Designing a nanobody against a molybdopterin synthase subunit

A phenylalanine on a beta strand is the landmark of this site on the molybdopterin synthase sulfur carrier subunit from Chloroflexota. The binder is a nanobody of 126 residues. All structures and binding outcomes here are computed, not measured.

Target sequence: MNTQSNESKPANNRLDNYDSVTIELFGTARLLAGKNKISITYDNPTHLWELLRKLADIEPKLVGIVISNDRNSLTKSFILNLNGDRFVTDMNEVVVSGDNVLIFSSQSGG

Starting nanobody: QVQLQESGGGLVQAGGSLRLSCAASERISNLALIGWFRQGPGKEREFAAAILTRPDFSYYADSVKGRFTISRDNDKNTVYLQMNSLKPDDTAVYYCAAIEYSPGARFRDPSNIQYWGQGTQVTVSS

Predicted starting complex, target first:
Amino acid sequence: MNTQSNESKPANNRLDNYDSVTIELFGTARLLAGKNKISITYDNPTHLWELLRKLADIEPKLVGIVISNDRNSLTKSFILNLNGDRFVTDMNEVVVSGDNVLIFSSQSGG
Amino acid sequence: QVQLQESGGGLVQAGGSLRLSCAASERISNLALIGWFRQGPGKEREFAAAILTRPDFSYYADSVKGRFTISRDNDKNTVYLQMNSLKPDDTAVYYCAAIEYSPGARFRDPSNIQYWGQGTQVTVSS
Repeated sequence: MNTQSNESKPANNRLDNYDSVTIELFGTARLLAGKNKISITYDNPTHLWELLRKLADIEPKLVGIVISNDRNSLTKSFILNLNGDRFVTDMNEVVVSGDNVLIFSSQSGG
Repeated sequence: QVQLQESGGGLVQAGGSLRLSCAASERISNLALIGWFRQGPGKEREFAAAILTRPDFSYYADSVKGRFTISRDNDKNTVYLQMNSLKPDDTAVYYCAAIEYSPGARFRDPSNIQYWGQGTQVTVSS
């Protein structure tokens, strides 16, 4: 049986070893990026601020308007929601594979 | 205080459809999330569907995904749950639920819900 080398190689490199999250952009953020969805792969665990830095690398037009200049948070005009279910302000929160990160303009300001 | 009033429940045959309504006493745009929970016989109250009021983004429990559709009409301060392809397991009291903006709170967790309706019975016969 000569499957041992195949098992160690392909199983270790399959999608099961990579995590990804979907960032969905709405309104102004979507317009600035020119797209509504971005899939980001990462090593586990990953924090929201790490995702924002990767997003800033992919879409630098967002920096200064959507993403703060230090790239660690959103500007006060934008909010983040996980999975449609939970609003998040703590950028140290860890995300899991399959999460949807929604970014849209704040309505709470008035 | 936001008051939520459900309507549209009833008896329906398996495979049938039913549309629930939830009228809010204040503007839905003042809420962050509004949606539906259900409680079947001998079960705990569980999340079914929700919609963000801004932007329009809806999400569903796996058990109803593809069969239920949540929607809203801001002018009527009303949220709808269109339930298609109903199964006997969908038999439950359906509760409208809402929260205002509350960072950290999960809508799926019934302990985080700020406003509950009184519930409407849906019975799906085989």

Numbering is sequential along each chain, with no antibody scheme. The landmark is target Phe87, touched at the start by all three binding loops. CDR2 also covers target Phe26, Leu102 and Phe104, while CDR3 pairs its backbone with target Asp85 and Phe87. Each mutant is built on the running best, initially the starting nanobody.

Q: Binder Tyr101 rests on target Phe87, binder Pro103 grazes Phe87 and Thr89, and binder Arg108 makes a backbone hydrogen bond to target Asp85. Should tyrosine 101 to aspartate, proline 103 to leucine and arginine 108 to glutamine go into affinity maturation?

A: No; they are predicted to undermine binding severely. No reliable complex emerges. A carboxylate beside Phe87 may be costly, but the replacements cannot be judged separately.

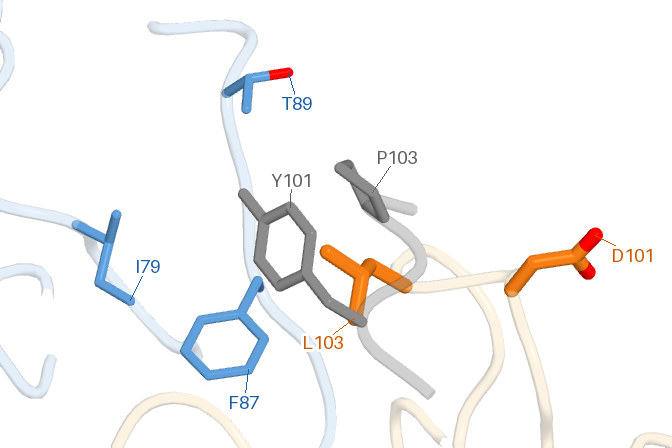
Proline 103 to leucine and tyrosine 101 to aspartate near target Ile79, Phe87 and Thr89, with old side chains gray, new ones orange and target residues blue. Throughout, dashed lines are the polar contacts of just the one model drawn; the discussion ignores those that don't recur across predictions.

Q: Binder Leu52 sits against target Asn81, Gly84 and Phe87, and binder Arg54 hydrogen-bonds to target Gln107. Do leucine 52 to phenylalanine and arginine 54 to phenylalanine improve binding, or are they a liability?

A: They are a large predicted liability, leaving the nanobody's placement uncertain. Two rigid rings may crowd CDR2.

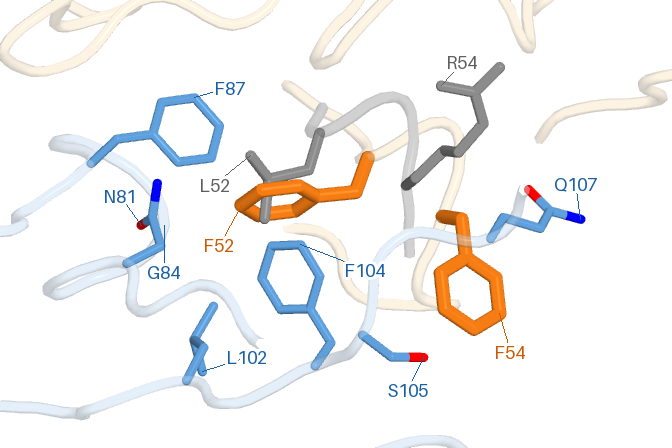
Leucine 52 and arginine 54, each to phenylalanine, near target Asn81, Phe87 and Gln107.

Q: Starting from those same contacts, is binding tightened or loosened by leucine 52 to phenylalanine with arginine 54 to tyrosine?

A: Greatly loosened, by the look of the prediction. Binder Phe52 adds target Leu102 and Phe104 to its contacts, and binder Tyr54 meets Phe104 and Ser108, but binder Tyr59 loses target Asp85. The bulk may shift the loop, so that new packing comes at a neighbor's expense.

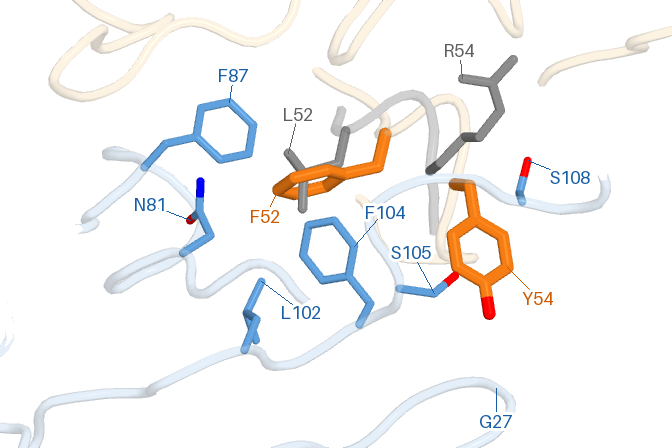
Leucine 52 to phenylalanine and arginine 54 to tyrosine near target Phe87, Leu102, Phe104 and Ser108.

Q: Binder Tyr59 hydrogen-bonds to target Asp85, while binder Tyr101 leans on target Phe87 and binder Gly104 pairs with its backbone. Can a mutant with tyrosine 59 to phenylalanine, tyrosine 101 to phenylalanine and glycine 104 to lysine out-bind the running best?

A: No, its predicted binding falls short. Binder Phe59 still touches target Gly84 and Asp85 but has no hydroxyl to bond with, and binder Phe101 and Lys104 make no lasting contact. The lost hydrogen bonds probably contribute.

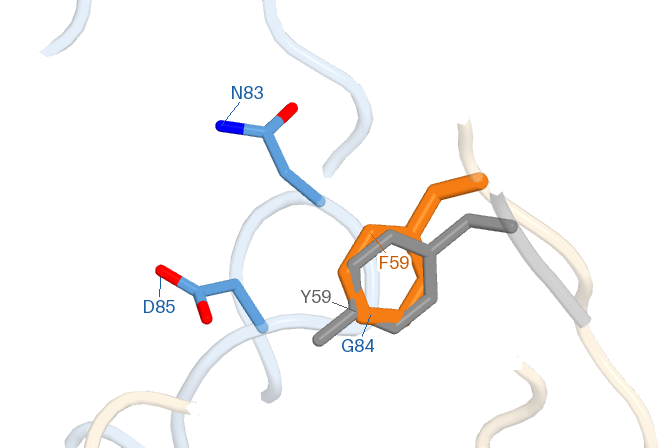
Tyrosine 59 to phenylalanine beside target Asn83, Gly84 and Asp85.

Q: Binder Arg108 lies against target Asp85 and bonds to it through the backbone. Should arginine 108 to lysine go forward?

A: No; it is expected to weaken binding. Lysine keeps the charge and both contacts, while binder Arg54 moves from target Gln107 to Ser108. The local contacts do not explain the loss.

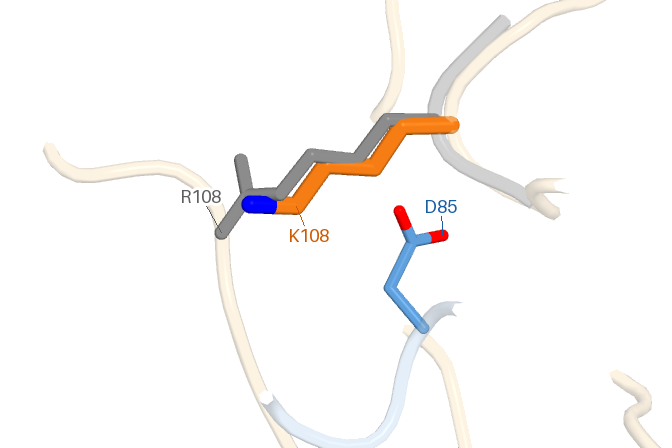
Arginine 108 to lysine beside target Asp85.

Q: Binder Pro55 nestles against target Phe26 and Phe104, and binder Gly104 pairs with target Phe87. Are proline 55 to glycine and glycine 104 to asparagine an improvement or a liability?

A: A serious liability, as modelled, with no dependable pose. Glycine at 55 probably gives up hydrophobic contact and rigidity, and a side chain at 104 may disturb the backbone pairing.

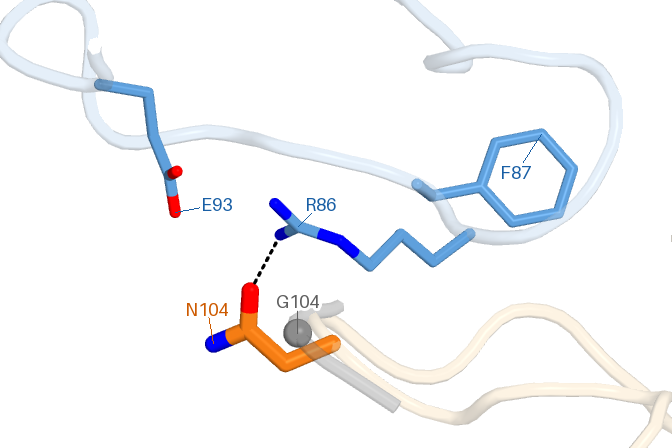
Glycine 104 to asparagine near target Arg86, Phe87 and Glu93.

Q: Binder Ala32 and Gly104 both meet target Phe87, and binder Arg108 holds target Asp85. With alanine 32 to leucine, glycine 104 to aspartate and arginine 108 to histidine, does binding tighten or loosen?

A: It loosens sharply in the prediction, and the interface cannot be placed reliably. Enlarging two small residues may crowd Phe87, though losing the arginine could also matter.

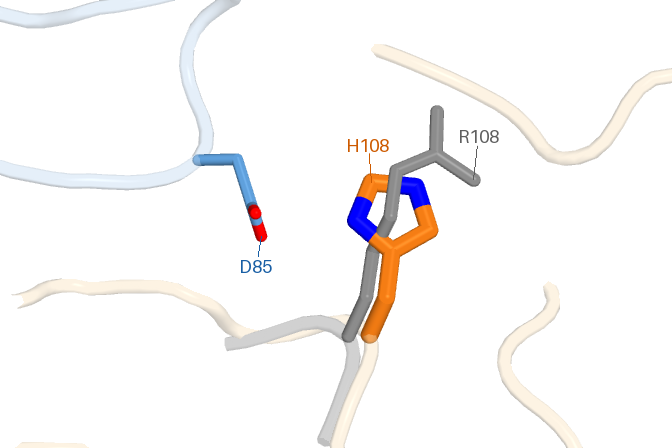
Arginine 108 to histidine beside target Asp85, laid onto the earlier design's pose.

Q: Binder Leu52 touches target Asn81, Gly84 and Phe87; binder Phe57 covers target Glu24, Gly84 and Leu102; binder Ala105 skims the Phe87 strand. Can leucine 52 to glutamate, phenylalanine 57 to asparagine and alanine 105 to tyrosine beat the running best?

A: No, computed binding falls far short, without a trustworthy pose. Polar side chains probably suit this hydrophobic surface poorly, since burying them means stripping away their water.

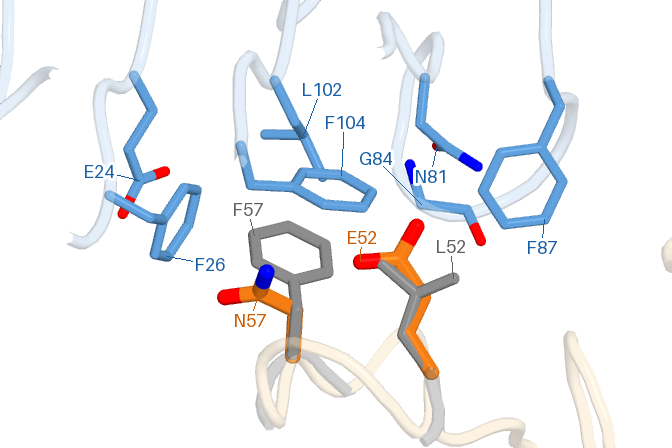
Leucine 52 to glutamate and phenylalanine 57 to asparagine near target Glu24, Phe87 and Leu102, laid onto the earlier pose.

Q: Binder Pro103 only brushes target Phe87 and Thr89. Does proline 103 to isoleucine belong in affinity maturation?

A: Yes; it is predicted to boost binding and joins the running best. Binder Ile103 settles against Thr89, probably because its branched side chain reaches surface that proline cannot. The gain comes even though binder Leu52 loses target Gly84 and binder Arg54 loses its hydrogen bond to target Gln107.

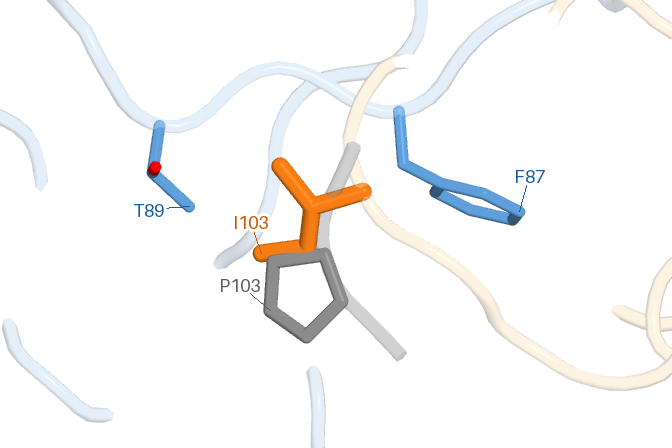
Proline 103 to isoleucine beside target Phe87 and Thr89.

Q: Binder Leu33 makes only glancing contact with target Gly84, Asp85 and Phe87. Does leucine 33 to lysine help binding or harm it?

A: It does great harm to predicted binding, and no convincing complex forms. Despite the nearby aspartate, a long, charged side chain may be hard to bury here.

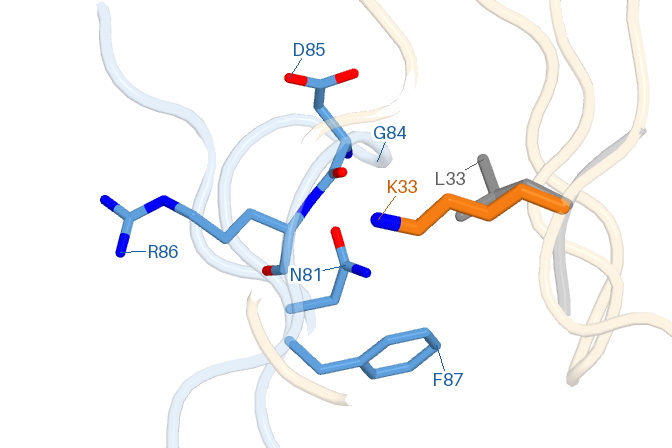
Leucine 33 to lysine near target Gly84, Asp85 and Phe87, laid onto the earlier pose.

Q: Binder Tyr101 touches target Phe87, binder Arg106 lies against the like-charged target Arg86, and binder Arg108 holds target Asp85. Is binding tightened or loosened by tyrosine 101 to glutamine, arginine 106 to aspartate and arginine 108 to asparagine?

A: Much loosened, as computed, with the pose in doubt. Any relief of charge repulsion seems outweighed, perhaps by lost packing along the target strand.

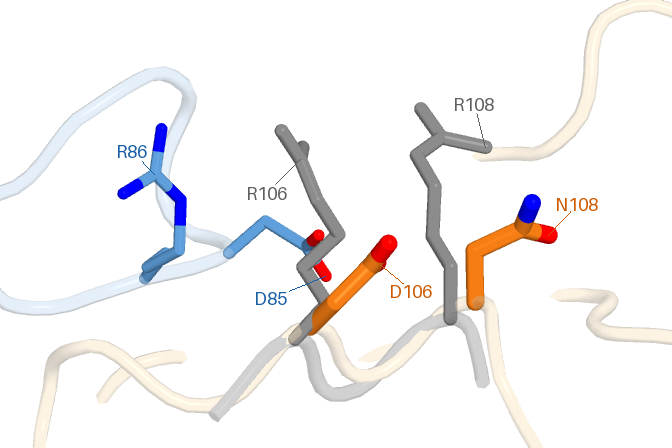
Arginine 106 to aspartate and arginine 108 to asparagine near target Asp85 and Arg86, laid onto the earlier pose.

Q: Binder Leu33 hovers by target Gly84, binder Pro55 meets target Phe26 and Phe104, and binder Tyr101 meets target Phe87. Can leucine 33 to asparagine, proline 55 to valine and tyrosine 101 to phenylalanine outdo the running best?

A: Yes, predicted binding improves, and all three are carried forward. Binder Val55 and Phe101 keep their aromatic partners. Binder Asn33 and Tyr59 now hydrogen-bond to the Gly84 backbone, although Tyr59 gives up its bond to target Asp85. Satisfying that backbone may help, but no single replacement can take the credit.

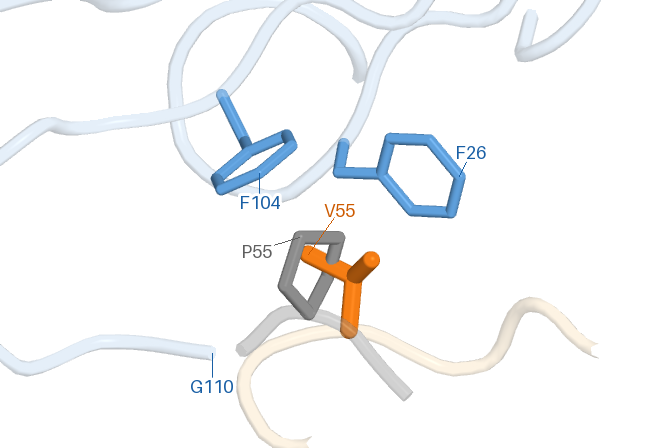
Proline 55 to valine beside target Phe26, Phe104 and Gly110.

Q: Binder Phe57 now touches target Glu24, Asn83, Gly84, Asn100 and Leu102. Binder Ser102 grazes target Phe87, and binder Gln114 has no stable contact. Should phenylalanine 57 to tyrosine, serine 102 to arginine and glutamine 114 to aspartate go forward?

A: They look optional; predicted binding is about the same, and the running best stands. Binder Tyr57 hydrogen-bonds to Asn100 and binder Tyr59 regains its bond to target Asp85, while the new charged residues hardly engage. The contacts do not explain the tie.

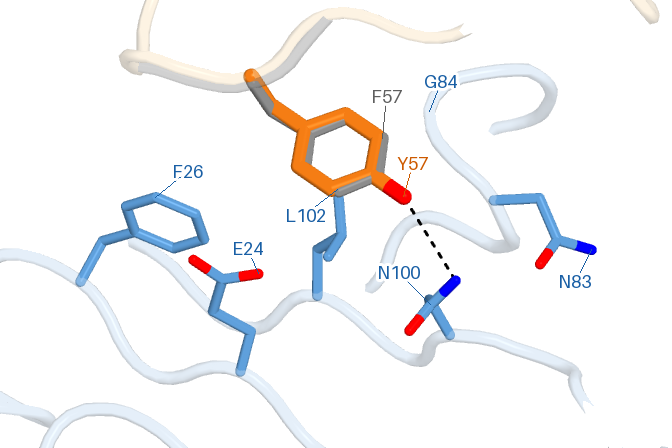
Phenylalanine 57 to tyrosine near target Phe26, Asn83, Asn100 and Leu102.

Q: Binder Asn33 bonds to target Gly84; binder Leu52 sits among target Asn81, Gly84, Phe87 and Phe104; binder Arg106 touches target Asp85 and Arg86. Do asparagine 33 to tyrosine, leucine 52 to histidine and arginine 106 to asparagine improve binding, or are they a liability?

A: They are a major predicted liability and yield no credible pose. Rings at 33 and 52 may overfill the space around Gly84.

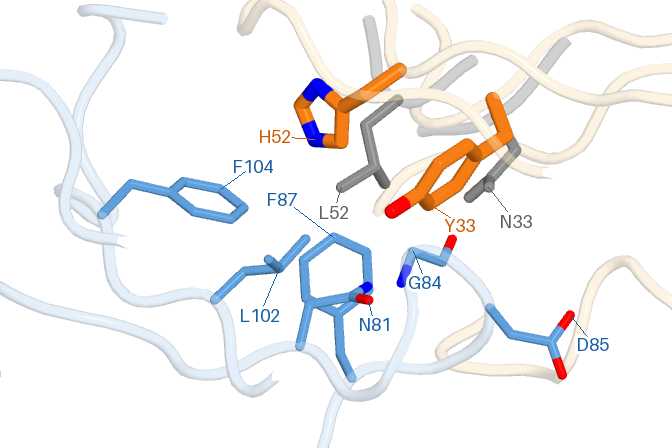
Leucine 52 to histidine and asparagine 33 to tyrosine near target Asn81, Gly84 and Phe87, laid onto the earlier pose.

Q: Binder Tyr59 bonds to target Gly84 and touches Asp85, binder Ser102 skims target Phe87, and binder Ile103 rests on target Thr89. With tyrosine 59 to arginine, serine 102 to proline and isoleucine 103 to leucine, is binding tighter or looser?

A: Far looser, by prediction, with no settled interface. Losing the tyrosine ring may cost packing, and proline may distort CDR3.

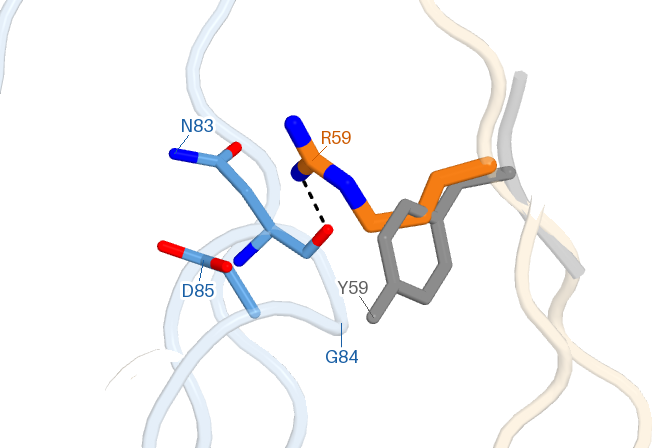
Tyrosine 59 to arginine beside target Asn83, Gly84 and Asp85.

Q: Binder Arg54 now scarcely reaches target Phe104 and Ser106, while binder Phe57 covers the patch around target Asn100 and Leu102. Can a mutant with arginine 54 to alanine and phenylalanine 57 to tyrosine out-bind the running best?

A: Yes, in the prediction it can, and both replacements are kept. Binder Ala54 fits against Phe104, binder Tyr57 hydrogen-bonds to Asn100, and binder Tyr59 bonds to target Asp85 again. The earlier tie involving Tyr57 suggests that trading a poorly engaged arginine for a methyl group matters, but neither replacement is tested alone.

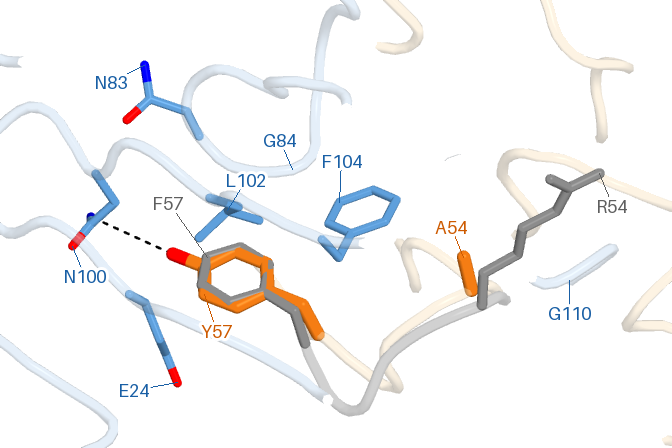
Phenylalanine 57 to tyrosine and arginine 54 to alanine near target Asn100, Leu102 and Phe104.

Q: Binder Thr53 has no lasting contact, binder Tyr57 bonds to target Asn100, and binder Gly104 pairs with target Phe87. Should threonine 53 to leucine, tyrosine 57 to proline and glycine 104 to serine enter affinity maturation?

A: No; they are expected to weaken binding greatly, and no reliable pose results. Proline removes the aromatic ring and hydroxyl and may bend CDR2, while serine may upset the CDR3 pairing.

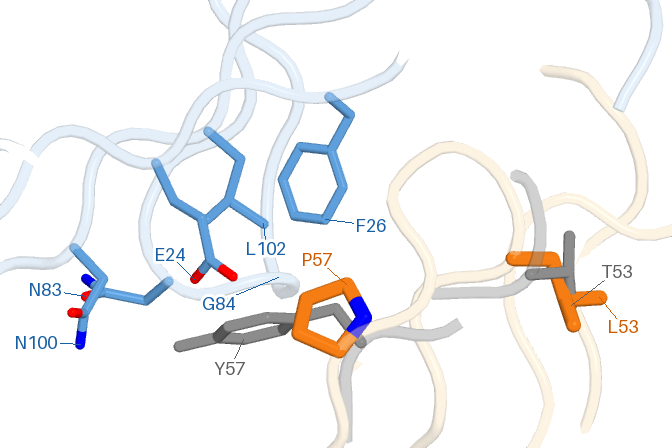
Tyrosine 57 to proline and threonine 53 to leucine with target Asn83, Asn100 and Leu102, laid onto the earlier pose.

Q: Binder Val55 lies against target Phe26 and Phe104. Does valine 55 to isoleucine improve binding, or is it a liability?

A: Neither; it is roughly neutral as modelled, so valine stays. Isoleucine keeps both contacts and adds target Leu102, which suggests that valine already covers this patch well enough.

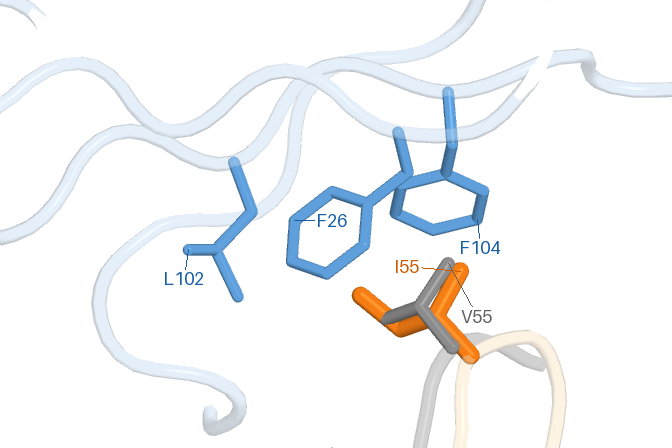
Valine 55 to isoleucine beside target Phe26, Leu102 and Phe104.

The best design overall carries leucine 33 to asparagine, arginine 54 to alanine, proline 55 to valine, phenylalanine 57 to tyrosine, tyrosine 101 to phenylalanine and proline 103 to isoleucine. It is predicted to bind far better than the start, with a confidently modelled interface.

Final nanobody: QVQLQESGGGLVQAGGSLRLSCAASERISNLANIGWFRQGPGKEREFAAAILTAVDYSYYADSVKGRFTISRDNDKNTVYLQMNSLKPDDTAVYYCAAIEFSIGARFRDPSNIQYWGQGTQVTVSS

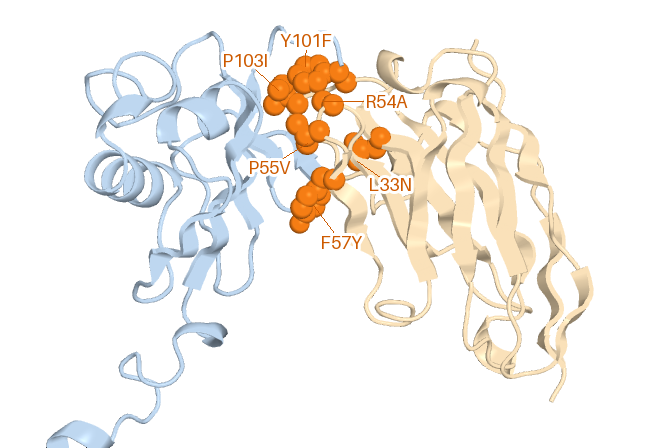
The whole final complex, with the target pale blue, the binder pale orange and side chains that differ from the start as orange spheres.

Along the target strand from Asp85 to Phe87, the predictions favor backbone pairing through binder Gly104 and Phe107, supported by arginine at 108, where even lysine does worse. Beside these, they favor an aromatic ring at binder 101 against target Ile79 and Phe87, and isoleucine at binder 103 against target Thr89, the only gain traced to a single replacement.

Over the target's phenylalanines, they favor modest nonpolar side chains on the binder: leucine at 52, alanine at 54, and valine or isoleucine at 55. Around the neighboring turn, they favor uncharged hydrogen bonders, with binder Asn33 and Tyr59 meeting target Gly84, Tyr59 also reaching target Asp85, and binder Tyr57 reaching target Asn100.

They disfavor lysine at binder 33. Mutants that put a ring or charge at 52, a side chain at 104, or a nonaromatic residue at 57, 59 or 101 also fare poorly, though those warnings rest on combined replacements.